A tyrosine on a loop of the target, a bacterial PPC domain-containing protein, is the landmark of this site. Arginines flank it, and the site also takes in acidic strand residues and a loop stretch rich in threonine and serine.

Target: MPVTGLSGAASSSRTWTFNVPAGASNLSFAMSGGTGDADLYVRRGAAPTTSVYDCRPYRTGNNESCTFASPQSGTWHVTVRGYSAYSGVSLVGNYTGN

Starting antibody Fv: VH: EVQLVESGGGLVQPGGSLRLSCAASGFTFSSYEMNWVRQAPGKGLEWVSWIAWDGSRKYYADSVKGRFTISRDNAKNSLSLQMNSLRDEDTAVYYCARLPTGTIPTGLDVWGQGTTVTVSS VL: DIQMTQSPSSVSASVGDRVTITCRASQGIEKYVAWYQQKPGKAPKFLIYAASTLQSGVPSRFSGSGSGTDFTLTISSLQPEDFATYYCLQVRDLPGTFGGGTKVEIK

Folding the sequences together gives this model.
């Protein structure tokens, strides 16, 4: 991350992993831009599902974010799923070090 | 008292339409995800549709996709299911059910009494 | 779709018997299974969630266990009011999927 030019059909999904070290703060994942309607799902330790997540904003459109002030360390999984077909979407992951 | 009450069931010909309603009371309706579950005579339970708290997201079982539309009116504390192009296999008792929100999924915790839909020629 | 295979489809039992009902998921669902009791003409009653957590007001003779793909509901000493049909439900993926049901009948 970052990743740009993301596209997918309705009900399609793609998952990325993002390693977060111990002592990190202000972990964020943000999805923005493009057309269509995609949803962002975030889960630490395993891929999220439609019902199992640490964050699921569920906003109309592609502008969605998840933030964690004091994230647990480890592998975070980030899924972009098409609510409807989407195109040209950007996804960014970020944190502040110790 | 937390309560869900379904209405709008009845007898309809194949190809016909019905609109089911569910009136909610005793809780903050706009804080819950809502669902329709059906049960054909002598058969098991089928989760038909789900709608997010604000109505922005909707999901359907493949058996009804394209024919049924779930909707909610948070100002009136009501959930609806518009059923079009009804088939014999849609004959069932239809239950309205509440899904608690949170990070750990639990299940459908409050159910209505059901309303009966019969599709018959 | 995650399929839930519930067994047995029915069981005949007497008051006081221990009854065990199983559900197997077609793929791993961690602990995200719920159990319901349904009597004729009534809506299902929520018994257990997260595989083993009893819903408030549910008698302690009901218990649940399992994780991954294999789950059980146990009634330790069957009471007259426990003759009903029981369903498992996966809630890992929405909308969820019910098992086919297990009818517990009087012997």
């Amino acid at each position: 991350m970052p990743v740009t030019g993301l596209s997918g059909a309705a009900s399609s999904s793609r998952t990325w992993t993002f390693n977060v070290p111990a002592g990190a703060s202000n972990l964020s994942f943000a999805m923005s831009g493009g057309t269509g309607d995609a949803d962002l799902y975030v889960r630490r330790g395993a891929a999220p599902t439609t019902s199992v997540y640490d964050c699921r904003p569920y906003r109309t459109g592609n502008n969605e974010s998840c933030t964690f002030a004091s994230p647990q360390s480890g592998t975070w999984h980030v899924t972009v799923r098409g609510y409807s077909a989407y195109s040209g979407v950007s996804l960014v992951g970020n944190y502040t070090g110790n | 008292e937390v309560q869900l009450v379904e209405s709008g069931g009845g007898l309809v010909q194949p190809g016909g339409s019905l609109r089911l309603s569910c009136a909610a009371s005793g809780f903050t309706f706009s804080s819950y995800e809502m669902n329709w579950v059906r049960q054909a005579p002598g058969k098991g339970l089928e989760w038909v549709s789900w709608i997010a708290w604000d109505g922005s997201r909707k999901y359907y079982a493949d058996s009804v996709k394209g024919r049924f539309t779930i909707s909610r009116d948070n100002a009136k504390n009501s959930l609806s299911l518009q059923m079009n192009s009804l088939r014999d296999e849609d004959t069932a008792v239809y239950y309205c059910a509440r899904l608690p929100t949170g990070t750990i999924p639990t299940g459908l915790d409050v159910w209505g009494q059901g309303t009966t839909v019969t599709v018959s020629s | 779709d995650i399929q839930m295979t519930q067994s047995p489809s029915s069981v005949s039992a007497s008051v006081g018997d221990r009854v065990t009902i199983t559900c197997r998921a077609s793929q791993g669902i961690e602990k995200y299974v719920a159990w319901y009791q349904q009597k004729p003409g009534k809506a299902p009653k929520f018994l257990i969630y997260a595989a083993s957590t009893l819903q408030s007001g549910v008698p302690s003779r009901f218990s649940g266990s399992g994780s991954g793909t294999d789950f059980t509901l146990t009634i330790s000493s069957l009471q007259p009011e426990d003759f009903a049909t029981y369903y498992c439900l996966q809630v890992r993926d929405l909308p969820g999927t019910f098992g086919g049901g297990t009818k517990v009948e009087i012997k």

All structures and outcomes here are computed, and none has been confirmed by experiment. Binder residues are marked HC (heavy chain) or LC (light chain), and unmarked residues belong to the target. Numbering is sequential along each chain. Each mutant is made from, and compared with, the reference: the best design so far, initially the starting Fv.

Would I regret ordering HC Y59→F with LC Y32→Q?

Prediction: Probably; binding gets far worse. In the reference, HC Y59 hydrogen-bonds to the landmark Y58 and LC Y32 rests against V52. The mutant has no reliable placement on the target. The missing hydroxyl, the missing ring or both could be responsible.

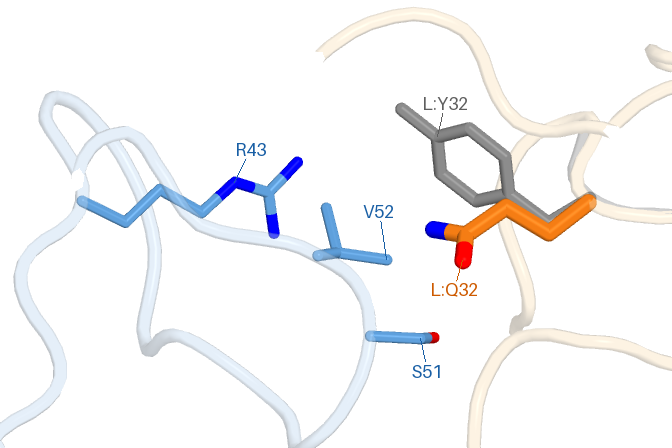
LC Y32→Q laid onto the reference pose near R43, S51 and V52, with the old side chain gray, the new one orange and target residues blue. Dashes in these pictures mark polar contacts in a single prediction; the text follows the consensus of the predictions, so the two can differ.

Would a mutant with HC W53→P and LC G96→W bind less well than the reference?

Prediction: No, it binds better. Neither old residue makes a steady contact, whereas HC P53 lies against Y58 and LC W96 hydrogen-bonds to S51. HC A52 also meets Y58, and HC E33 trades its salt bridge with R56 for a hydrogen bond to Y58. Either mutation may supply the gain, and both enter the reference.

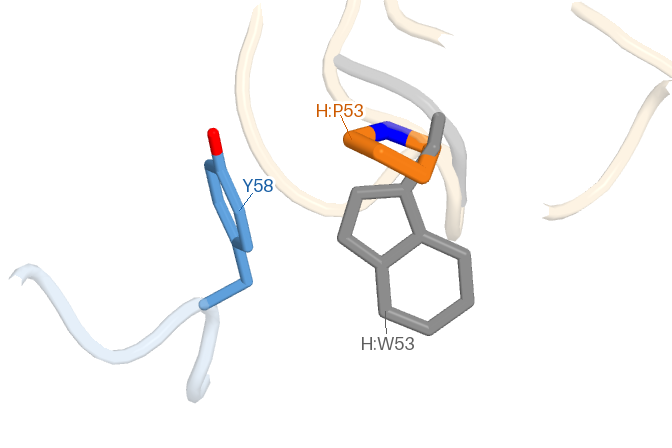
HC W53→P beside target Y58.

Is the binder improved by HC P105→H?

Prediction: It appears not; binding worsens. Proline sits against S51 and V52. Histidine bonds to the S51 backbone and reaches Y53 but leaves V52, while LC W96 loses its hydrogen bond to S51. The compact proline probably fits this loop better, and it stays.

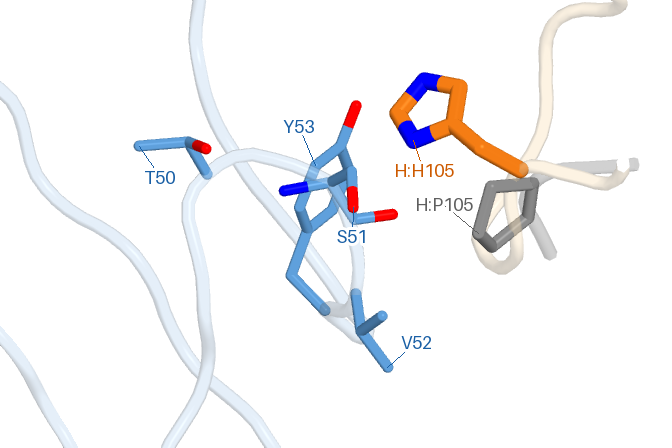
HC P105→H with target T50, S51, V52 and Y53.

What happens to binding with HC S56→Q and HC K58→Q?

Prediction: It decreases. HC Q56 hydrogen-bonds to T60 in place of serine's bond to the Y58 backbone. HC Q58 keeps its backbone bond to Y83 and adds a side-chain bond. The new bonds may not repay the lost one or the lost positive charge, and neither mutation is kept.

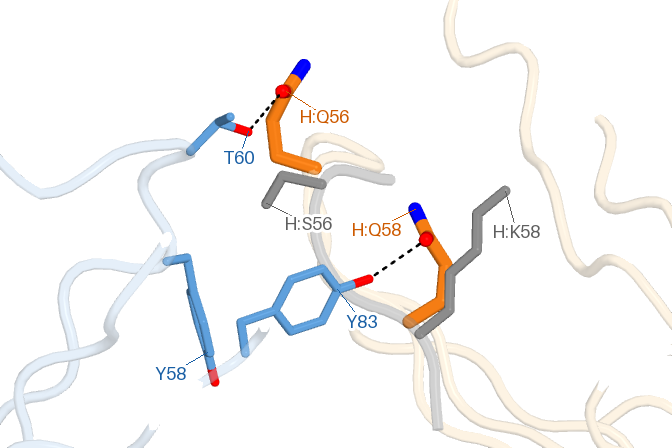
HC S56→Q and HC K58→Q with target Y58, T60 and Y83.

Could HC W50→E give the binder a tighter hold?

Prediction: No, a far looser one. Tryptophan lies against Y58, and with glutamate no dependable complex emerges. A small, charged carboxylate is presumably a poor substitute for a broad aromatic surface beside a tyrosine. HC W50 stays.

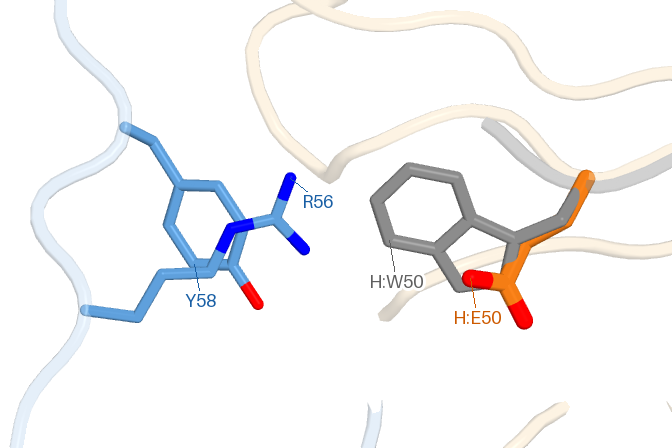
HC W50→E laid onto the reference pose near target R56 and Y58.

Is LC D93→S a mutation I would regret?

Prediction: Probably; binding falls sharply. Aspartate touches T49 and hydrogen-bonds to both the backbone and the side chain of T50. The mutant cannot be placed with confidence, plausibly because a lone hydroxyl cannot reproduce the carboxylate's bonds. The reference stands.

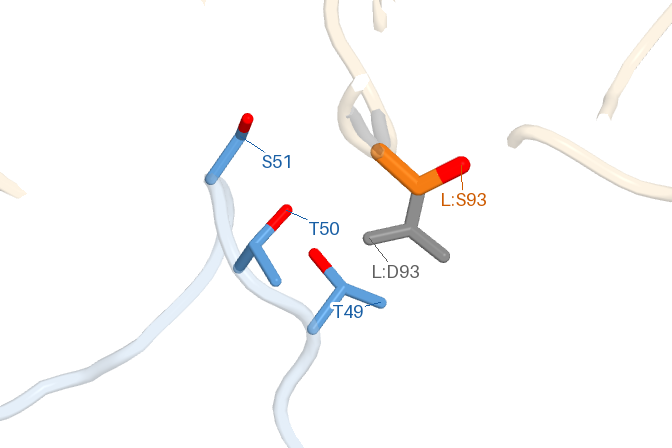
LC D93→S laid onto the reference pose near target T49, T50 and S51.

Would HC R57→Y weaken binding?

Prediction: Yes, greatly. Arginine forms salt bridges with D37, D39 and E64, leans on Y83 and bonds to the R59 backbone, though it lies near the positive R56. Tyrosine yields no trustworthy pose, suggesting that the acidic cluster needs a positive partner. Arginine is retained.

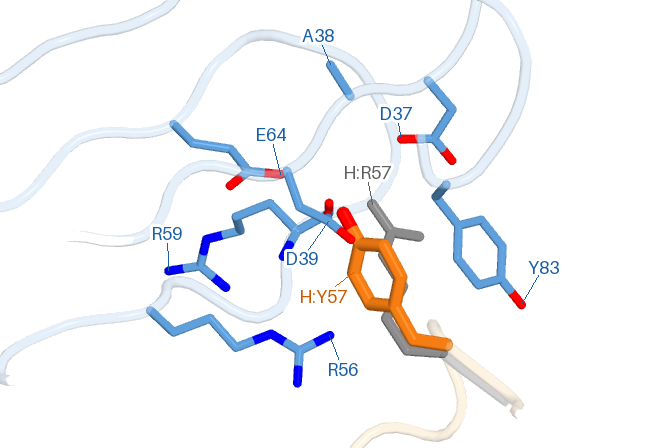
HC R57→Y laid onto the reference pose among target D37, A38, D39, R56, R59, E64 and Y83.

Do HC I104→H and LC W96→Y improve the binder?

Prediction: It appears so. LC Y96 preserves the hydrogen bond to S51 and also nestles against that residue. HC H104 grazes R43 and V52, where isoleucine has no steady contact. Elsewhere, HC E33 returns from Y58 to its salt bridge with R56, HC R57 regains contact with Y58 as HC P53 loses it, and HC Y59 meets Y83. This mutant becomes the reference.

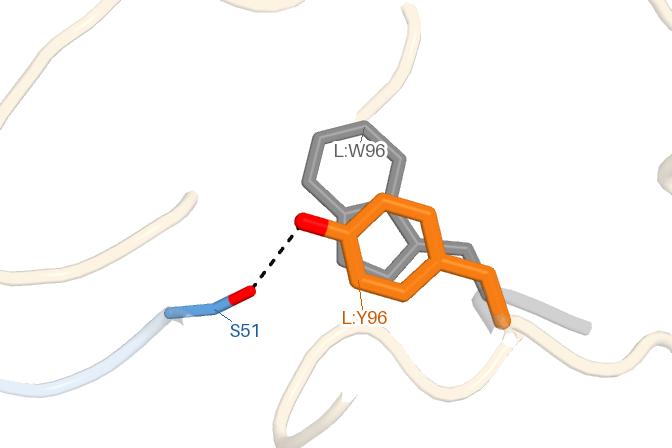
LC W96→Y beside target S51.

What happens if LC Y96→W is introduced alone?

Prediction: Binding decreases. Tryptophan still touches S51, but in this background it makes no hydrogen bond there. Tyrosine seems better shaped to offer a ring and a polar group at once, and it remains.

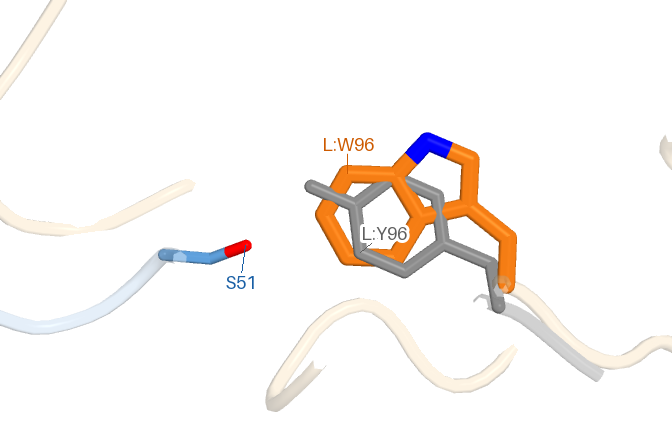
LC Y96→W beside target S51.

Could HC H104→I tighten the hold?

Prediction: No, the hold loosens. The faint contacts with R43 and V52 vanish, and LC Y96 no longer sits snugly against S51. Histidine may work partly by supporting that tyrosine. Since each single reversion costs something, both residues appear useful, and both stay.

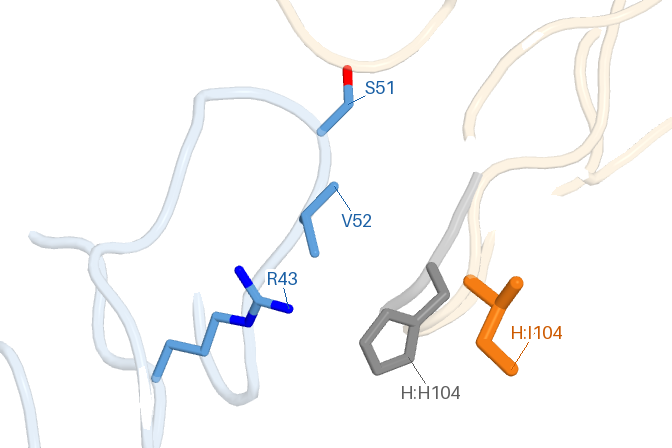
HC H104→I with target R43, S51 and V52.

Would I regret ordering HC T103→W with LC Y32→V?

Prediction: Probably; binding is much worse. HC T103 pairs backbone to backbone with Y53 and fits against Y53 and D54, while LC Y32 covers V52. No convincing complex forms. Tryptophan may crowd the loop, or valine may fall short of V52, but the pair cannot tell us which. Both are dropped.

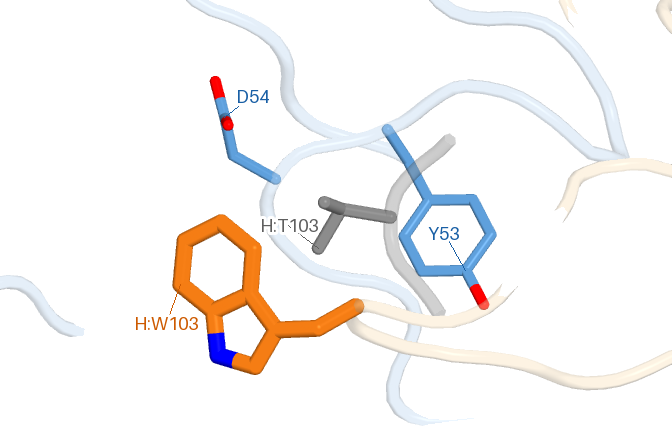
HC T103→W laid onto the reference pose near target Y53 and D54.

Would the mutant with HC S56→F and LC R92→S bind less well?

Prediction: No, about as well. HC position 56 stays peripheral, brushing R59 and Y83 instead of Y58 and Y83. LC S92 loses arginine's packing against T49 but keeps the backbone hydrogen bond to it, which may explain the tolerance. The reference is unchanged.

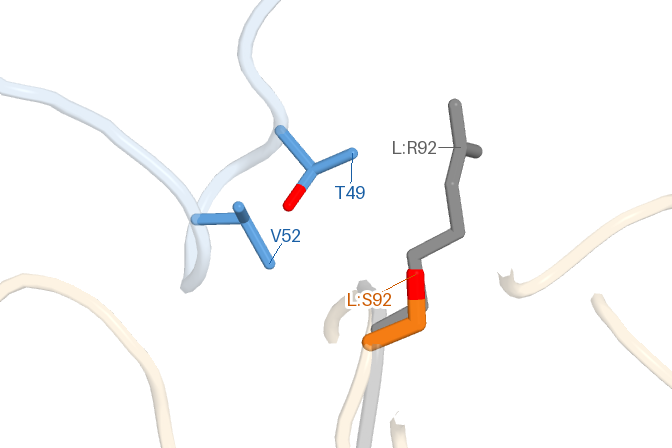
LC R92→S with target T49 and V52.

Is the binder improved by HC G102→A with LC D93→T?

Prediction: It appears not; binding worsens greatly. In the reference, the HC G102 backbone bonds to Y53 and LC D93 holds T50. The mutant has no reliable pose. The earlier serine result makes the lost carboxylate a likely cause, though alanine's added methyl could also interfere. Neither is carried forward.

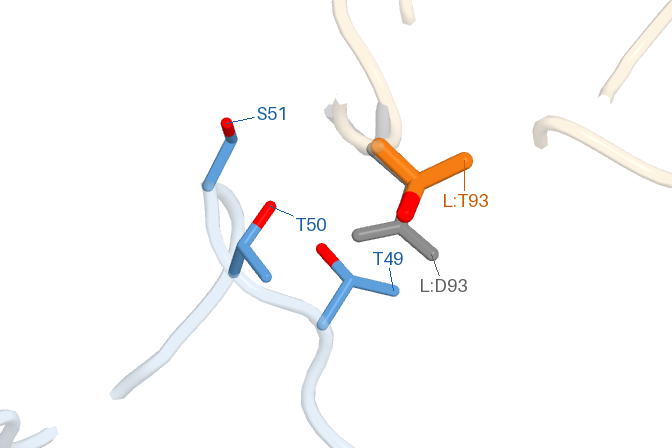
LC D93→T laid onto the reference pose near target T49, T50 and S51.

How does binding respond to HC A52→M with HC G102→H?

Prediction: It decreases. Methionine keeps alanine's contact with Y58 and reaches R56, while histidine loses glycine's backbone bond to Y53. The salt bridge from HC E33 to R56 breaks, and HC W50 and HC R57 both leave Y58. Extra bulk at either position may disturb the fit, and the small residues stay.

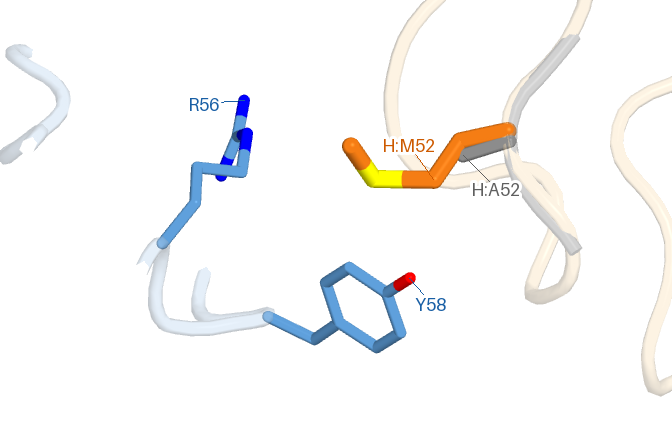
HC A52→M with target R56 and Y58.

Could LC D93→N give a firmer grip?

Prediction: No, a far weaker one. Asparagine is nearly the size of aspartate, yet the model finds no credible placement for this mutant. It removes the charge and swaps an acceptor oxygen for a donor group, so the bonds to T50 probably depend on the carboxylate itself. Aspartate stays.

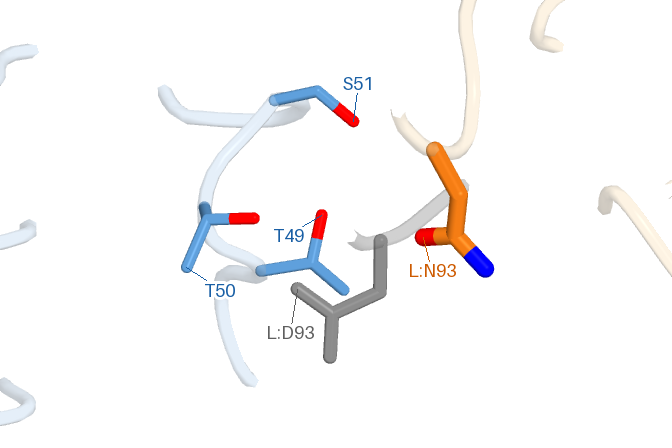
LC D93→N with target T49, T50 and S51.

Is LC V91→K an order I would regret?

Prediction: Probably; binding gets worse. Both side chains only skim S51, so the local contacts do not explain the result. The effect may be indirect, as HC E33 loses its salt bridge with R56, HC R57 leaves Y58 and HC Y59 leaves Y83, despite some new contacts with Y58. Valine is kept.

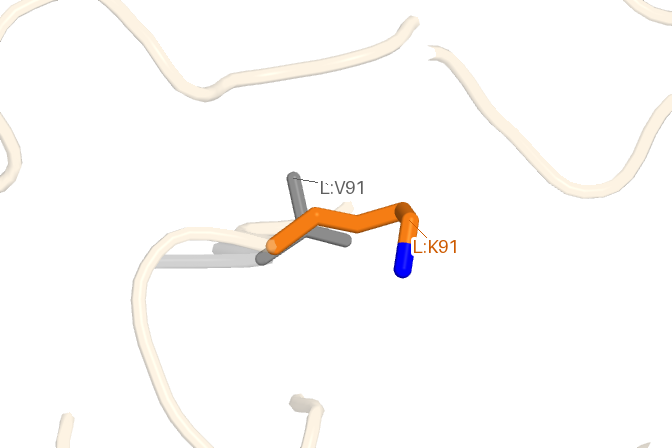
LC V91→K, with no target residue close enough to be drawn.

Would the LC R92→Y mutant bind less well than the reference?

Prediction: No, it binds better. Tyrosine retains both the backbone bond and the packing at T49, and extends to V52. Its ring probably covers that nonpolar side chain better than a flexible, charged arginine can. LC Y92 joins the reference.

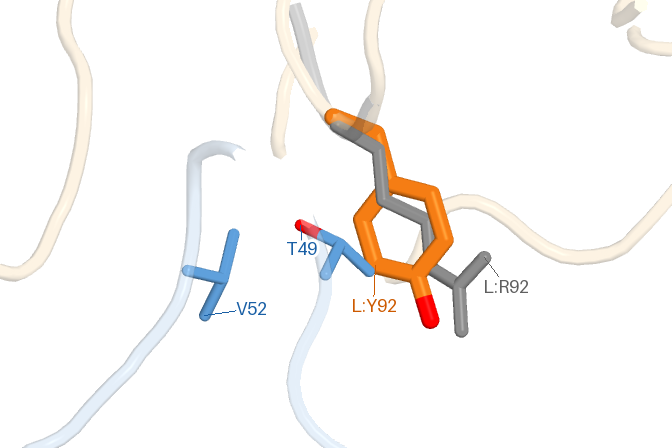
LC R92→Y with target T49 and V52.

Does HC S56→L improve the binder?

Prediction: It appears not; binding is about the same. Serine lightly touches Y58 and Y83, and leucine just as lightly touches T60 and Y83. A larger nonpolar group seems to find little to cover at this edge, and serine stays.

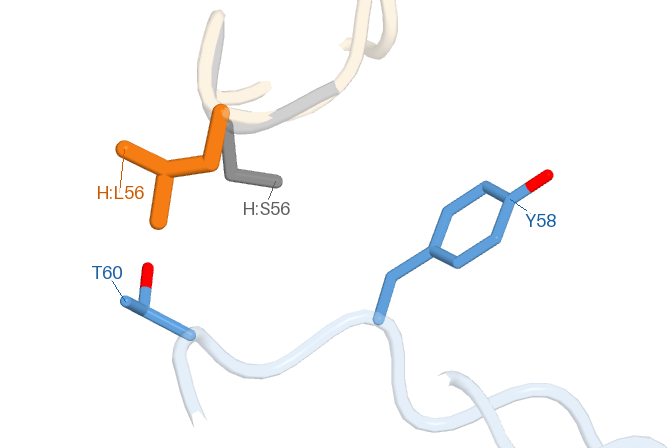
HC S56→L with target Y58 and T60.

The best design overall carries HC W53→P, HC I104→H, LC R92→Y and LC G96→Y. It is predicted to bind far better than the start, with a confidently modelled interface.

Final Fv: VH: EVQLVESGGGLVQPGGSLRLSCAASGFTFSSYEMNWVRQAPGKGLEWVSWIAPDGSRKYYADSVKGRFTISRDNAKNSLSLQMNSLRDEDTAVYYCARLPTGTHPTGLDVWGQGTTVTVSS VL: DIQMTQSPSSVSASVGDRVTITCRASQGIEKYVAWYQQKPGKAPKFLIYAASTLQSGVPSRFSGSGSGTDFTLTISSLQPEDFATYYCLQVYDLPYTFGGGTKVEIK

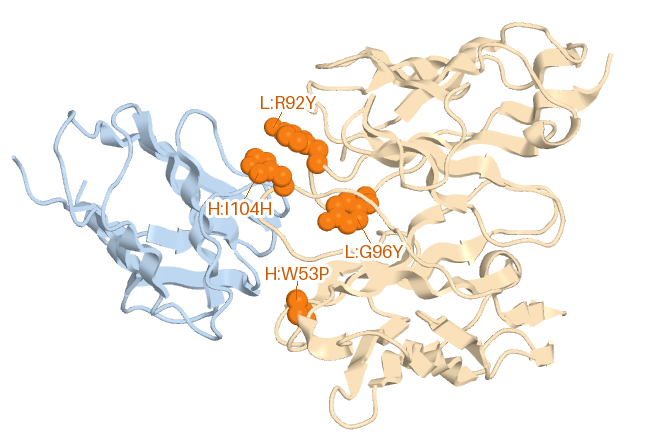
The whole final complex, with the target pale blue, the binder pale orange and side chains that differ from the start as orange spheres.

Around the landmark tyrosine, the predictions favor complementary charges and aromatic packing. HC R57 supplies a positive charge for D37 and D39, HC E33 a negative one for R56, and HC W50 a broad ring for Y58, alongside the small HC A52.

Along the loop from T49 to D54, they favor a carboxylate at LC 93 for T50, tyrosine at LC 96 for S51, and tyrosine at LC 92 for T49 and V52. Histidine is preferred to isoleucine at HC 104, and proline to histidine at HC 105. LC Y32 against V52, and HC G102 and HC T103 with their backbone bonds to Y53, also look worth keeping, though their evidence comes only from paired mutations.

The changes to avoid, by these predictions, are neutralizing HC R57 or LC D93, placing glutamate at HC 50 or lysine at LC 91, and enlarging HC A52 and HC G102 together. Nonpolar bulk at HC 56 is tolerated but brings no expected gain in binding.